Side-chain replacements in a minibinder against a ubiquitin-like protein

The surface covered by the binder comprised a β-strand, a neighbouring helix and the adjoining loops of a ubiquitin-like protein from Gloeophyllaceae. It combined exposed backbone with hydrophobic and basic side chains.

The target sequence, possibly a single domain of the protein, was: MTDDPPSTSASPKKPALQIQLIFQNNVIPFRVRPNTPARKFLDTALNMWHLDRGSVRFVYNGKRVREEDTPEQLGMENGDEVDVLIEQFGGSSS

The starting minibinder, of 75 residues, was: SMERKIPKFIAKVTDIIDERVENIKDDKEKEKVLKKFEKIYKKNGFEAELGKKGNYFYFRLRKTGFSRNYFVIIQ

The binder's third strand paired with the target backbone at P29 and R31, its second strand lay against the target helix, and its first helix met target K13, R31 and R33. All structures were computed, and every change in binding reflects a model's assessment of the predicted interface rather than a measurement. Each mutant was made from the best design so far, called the incumbent, and all replacements were in the binder.

(1) F71A shortened a third-strand residue that had rested against target I28, F30, T44 and M48. After this replacement, the binder was predicted to gain affinity over the starting design, and the mutant became the incumbent. Alanine kept the backbone hydrogen bonds to target P29 and R31 and still touched F30, while binder Y58 and I73 now reached target T44. Removing the ring may have let these neighbours settle against the target helix.

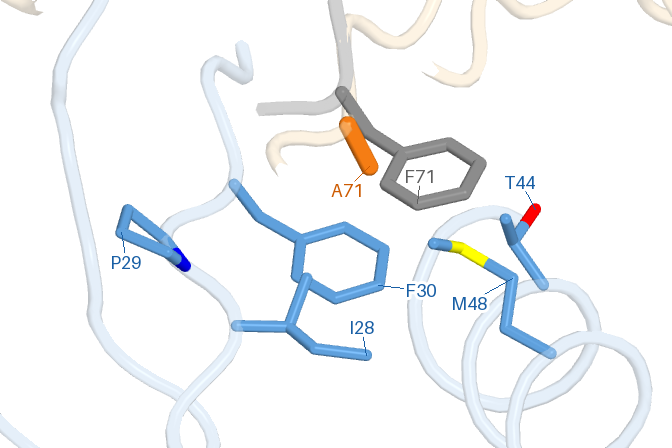
F71A is shown with target I28, P29, F30, T44 and M48, with the old side chain gray, the new one orange and target residues blue. Dashes in these pictures mark polar contacts in a single prediction; the description keeps to bonds found in a majority of the models.

(2) R68Y/V72D altered a loop arginine lying against target V27 and P29 and a third-strand valine touching target R31. The model suggested that the pair left affinity far lower than before, and it was discarded. The binder could not be placed reliably. Aspartate is a poor strand former and may have disturbed the pairing, but neither replacement was tested alone.

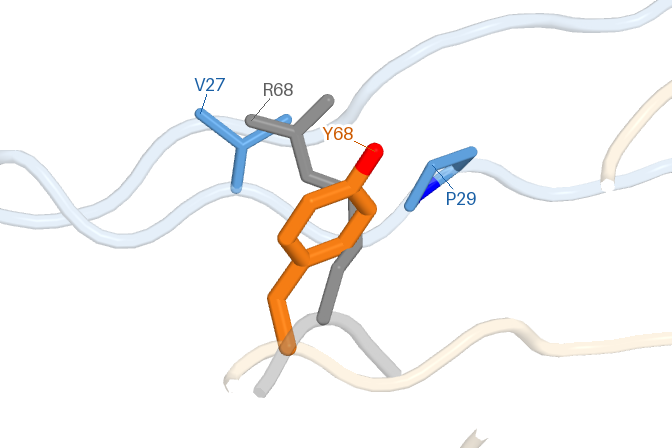
R68Y is shown with target V27 and P29.

(3) I73T changed a third-strand isoleucine nestled among target F30, V32, K40, F41 and T44. It was predicted to render the binder far less potent at binding than the incumbent, which was retained. The binder adopted another pose, with threonine against target M48. A smaller, partly polar side chain probably could not anchor the strand in that largely hydrophobic pocket.

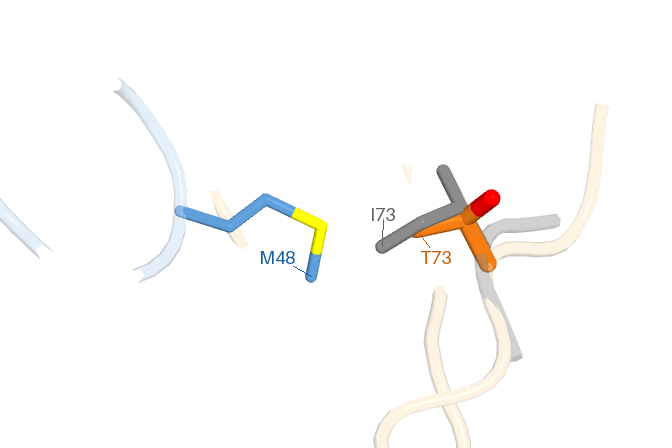
I73T is shown with target M48, the old binder laid onto the new pose.

(4) D15N removed the charge from a first-helix residue that only grazed target A16. Its computed effect on binding, judged against the incumbent, was neutral, and it was not kept. Asparagine formed a hydrogen bond to target Q18 in a different pose, which apparently offered no net advantage.

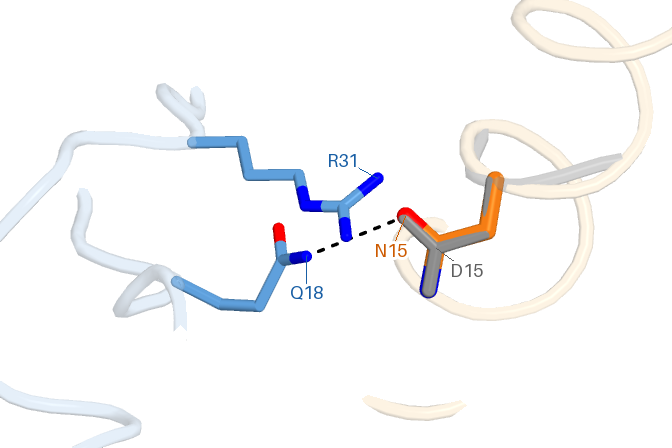
D15N is shown with target Q18 and R31, the old binder laid onto the new pose.

(5) I73D put an acid in place of the isoleucine that contacted target F30, V32, K40, F41 and T44. After this replacement, the binder showed a large predicted loss in affinity, and the incumbent stood. No dependable binding arrangement emerged, presumably because burying a carboxylate among hydrophobic groups is costly.

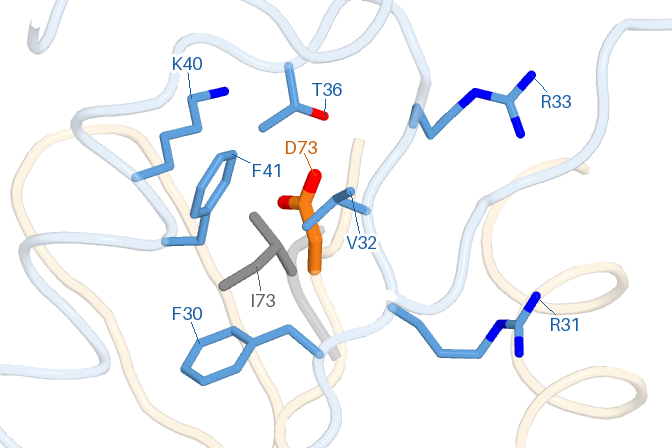
I73D is shown with target F30, R31, V32, R33, T36, K40 and F41, the mutant laid onto the earlier pose.

(6) V72G removed the third-strand side chain that leaned on target R31. The model suggested that this left affinity lower than before, so valine stayed. The pose changed, and glycine made no consistent contact with the target. Both lost packing and a more flexible strand could have contributed.

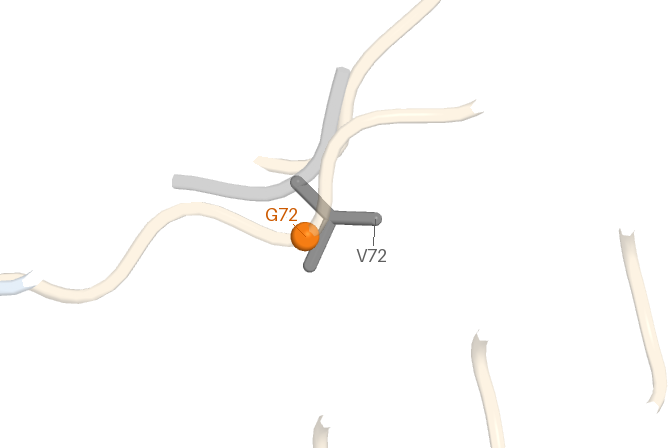
V72G is shown with the old binder laid onto the new pose and no target residue close enough to draw.

(7) D18L replaced a first-helix aspartate that formed a salt bridge with target R33. It was predicted to make the binder much less potent at binding, and was dropped. Leucine lay against R33, binder I6 gained contacts with target Q18, P29 and F30, and binder V72 lost target R31. A hydrophobic side chain may have been poorly suited to this charged surface.

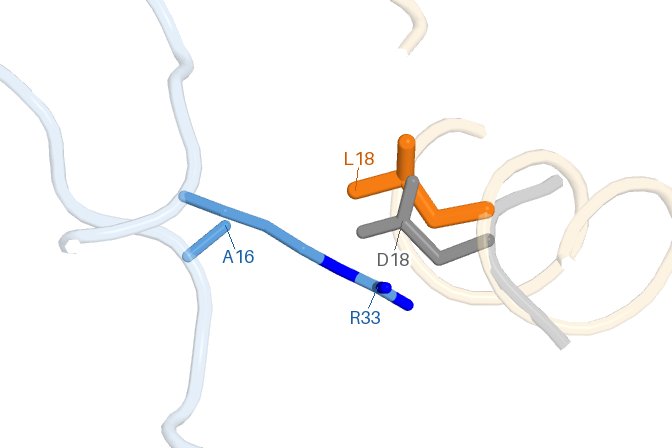
D18L is shown with target A16 and R33.

(8) D18N exchanged the same partner of target R33 for its uncharged amide. The modelled effect on binding was neutral, and the incumbent remained. Asparagine had no lasting target contact, and the binder sat differently. In this background, polarity at position 18 seemed to matter more than charge, although the salt bridge may have helped to fix the pose.

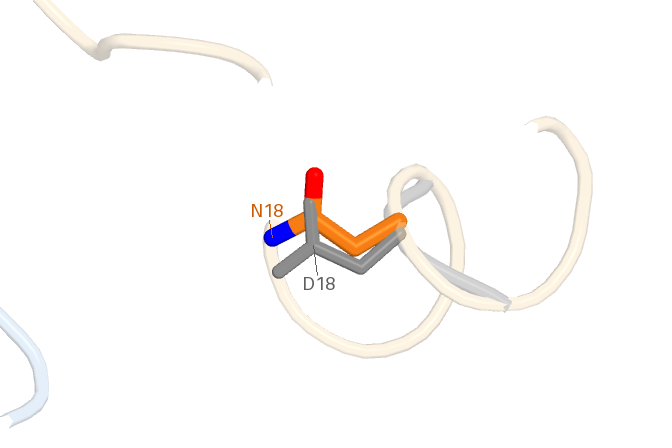
D18N is shown with the old binder laid onto the new pose and no target residue within drawing range.

(9) Y41F removed a hydroxyl from a residue in the binder's second helix that had no persistent target contact. Afterwards the binder showed a predicted gain in affinity, and this mutant became the incumbent. Phenylalanine likewise stayed clear of the target, but binder R4 gained a hydrogen bond to target Q20 and a salt bridge with target E81. The effect was presumably indirect, as contacts at the replaced position did not explain it.

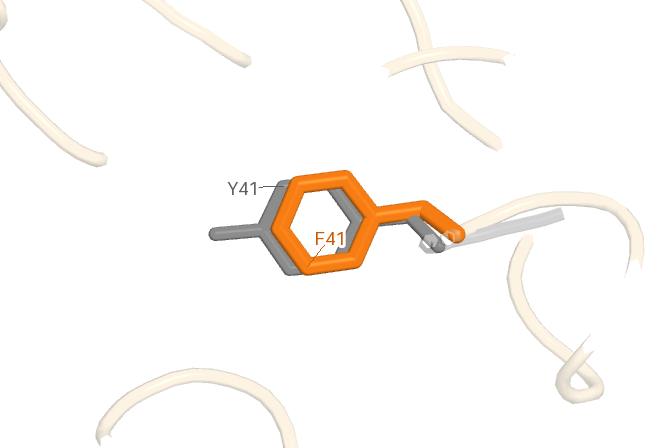
Y41F is shown with no target residue close enough to draw.

(10) R4M/I6V changed the first helix, where arginine engaged target Q20 and E81 and isoleucine touched target Q18, P29, F30 and R31. The model suggested that affinity stayed about where it was, and the pair was not adopted. Neither new residue held a regular contact, while binder A11 came against target R31. The contacts at this end of the helix therefore appeared dispensable.

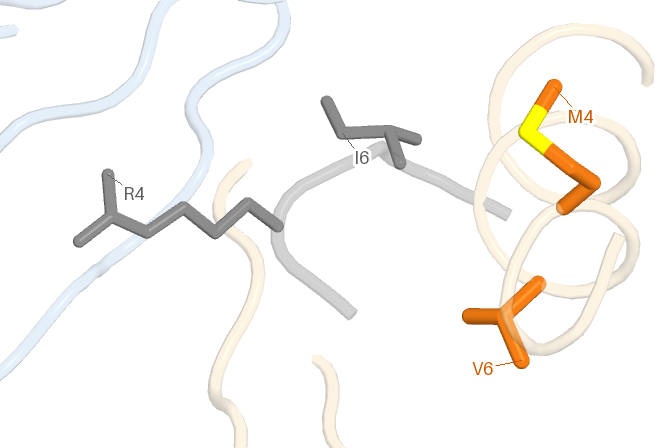
R4M/I6V is shown with the old binder laid onto the new pose and no target residue near enough to draw.

(11) R60D reversed the charge of a second-strand residue resting on target M48. It was predicted to leave the binder about as potent at binding as the incumbent, which was kept. Aspartate also touched M48, suggesting that this contact depended little on charge.

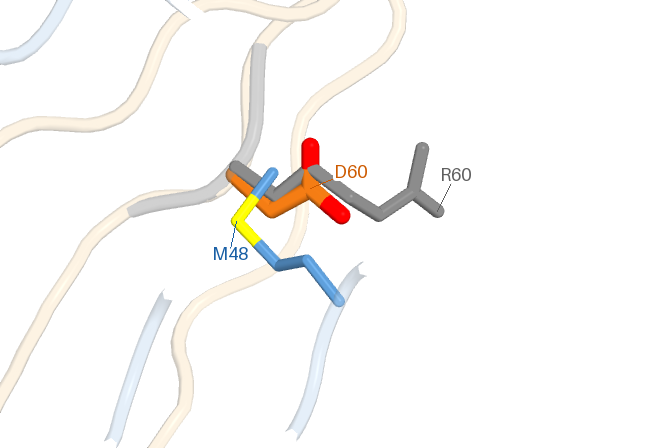
R60D is shown with target M48.

(12) T14S/E22D shortened two first-helix residues, a threonine hydrogen-bonded to target R31 and a glutamate paired with target K13. The computed effect on binding was an improvement, and both were carried forward. Serine still touched R31 without the hydrogen bond, aspartate formed a salt bridge with target R33 instead, and binder Q75 gained a hydrogen bond to target T36. The new charge pairing may have helped, but neither replacement could be credited separately.

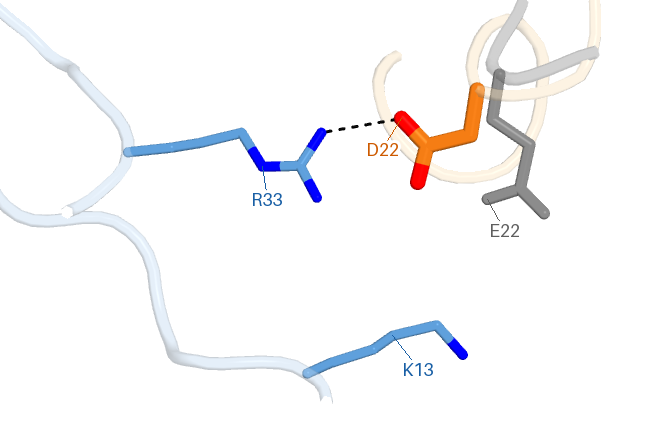
E22D is shown with target K13 and R33.

(13) Y56F took the hydroxyl from a second-strand tyrosine lying against target K40. After this replacement, the binder showed predicted parity in affinity with the incumbent, and tyrosine was retained. Phenylalanine kept the contact, so the ring seemed sufficient in this setting.

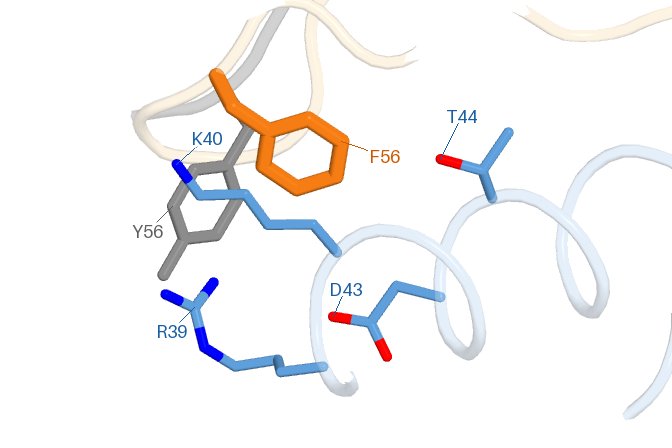
Y56F is shown with target R39, K40, D43 and T44.

(14) D18N/Y56F combined replacements at residues touching target R33 and K40, respectively. The model suggested that together they left affinity far lower than before, and the mutant was rejected. In an altered pose, asparagine lacked a stable contact and phenylalanine met target M48. Each had been neutral alone, so two tolerable changes may have compounded. However, D18N had been tested before Y41F and T14S/E22D, and the aspartate might since have become more important.

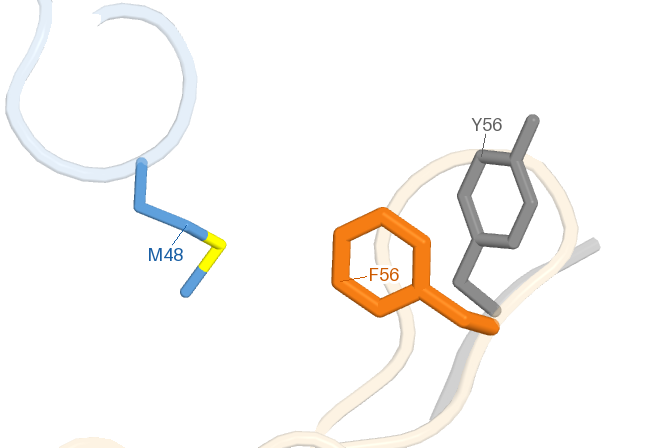
Y56F is shown with target M48, the old binder laid onto the new pose.

(15) V72I enlarged the third-strand valine beside target R31. The mutant was predicted to be about equally potent at binding, and the incumbent stood. Isoleucine maintained the contact, although binder S14 lost its own with R31. Unlike glycine, either β-branched residue probably supported the strand.

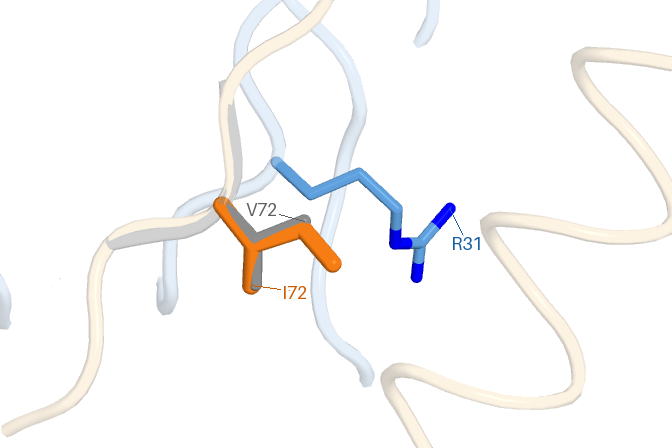
V72I is shown with target R31.

(16) N69L changed a loop residue that only brushed target V27, I28, P29 and M48. Its predicted effect on binding was neutral, and it was set aside. Leucine settled against M48, a contact perhaps too peripheral to add much.

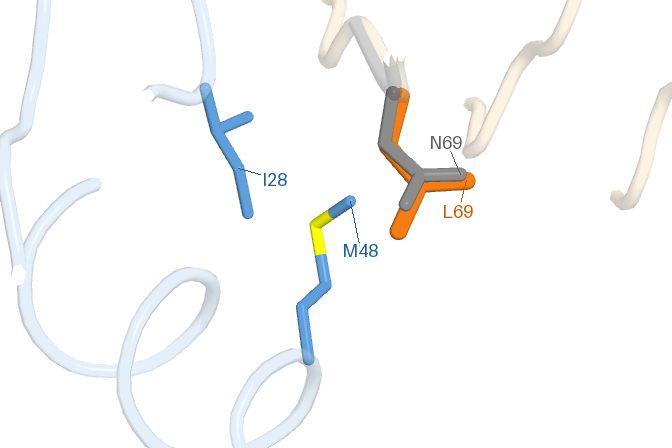
N69L is shown with target I28 and M48.

(17) P7E replaced a first-helix proline in marginal contact with target Q18. Afterwards the binder's computed affinity roughly matched that of the incumbent, which remained in place. Glutamate rested against Q18, but formed no salt bridge that might have rewarded its charge.

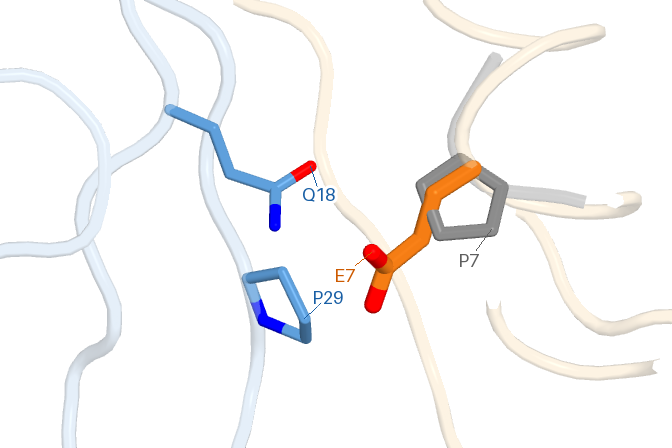
P7E is shown with target Q18 and P29.

(18) A71G/I74E altered two third-strand residues: alanine touched target F30 and paired with the backbone of target P29 and R31, whereas isoleucine had no sustained target contact. The model suggested that the pair left affinity far lower, and it was discarded. No reliable complex was obtained. Both replacements reduce strand propensity, and I74 may have supported the binder's own fold, but their contributions were not separated.

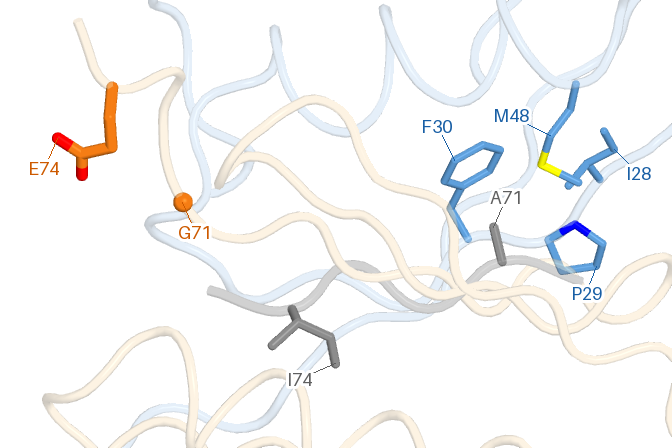
A71G/I74E is shown with target I28, P29, F30 and M48, the mutant laid onto the earlier pose.

The best design overall was mutant 12, carrying T14S/E22D/Y41F/F71A. Its interface was modelled with confidence, and its predicted binding was far better than that of the starting design.

Its sequence was: SMERKIPKFIAKVSDIIDERVDNIKDDKEKEKVLKKFEKIFKKNGFEAELGKKGNYFYFRLRKTGFSRNYAVIIQ

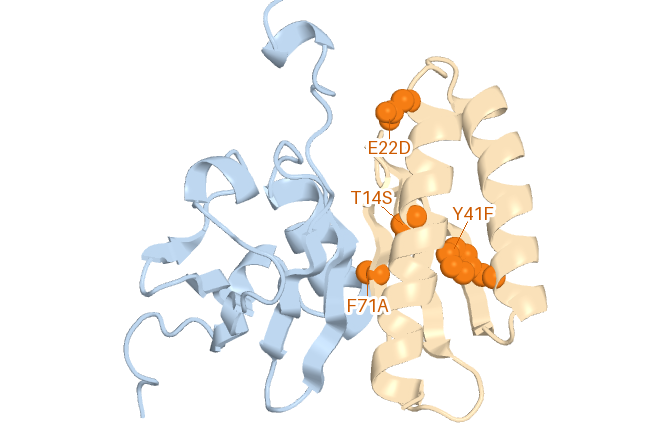
The final complex is shown with the target pale blue, the binder pale orange and the side chains that differ from the start as orange spheres.

Taken together, the predictions favored a binder whose third strand paired, through positions 71 and 73, with the backbone of target P29 and R31. They preferred alanine to a bulky ring at 71, a β-branched hydrophobic residue at 72, and isoleucine at 73 to fill the pocket around target F30, V32 and F41. Around this core, the favored design set acidic D15 against target R31, D18 and D22 against target R33, and aromatic Y56 and Y58 against the target helix, while binder Q75 hydrogen-bonded to target N35, T36 and K40. Binder positions 4, 6, 7, 60 and 69 tolerated the replacements tried, and phenylalanine was preferred at binder position 41, outside the interface. The predictions argued against polar or charged residues at 73, glycine at 72, leucine at 18, and assuming that separately neutral replacements will stay neutral when combined in a new background.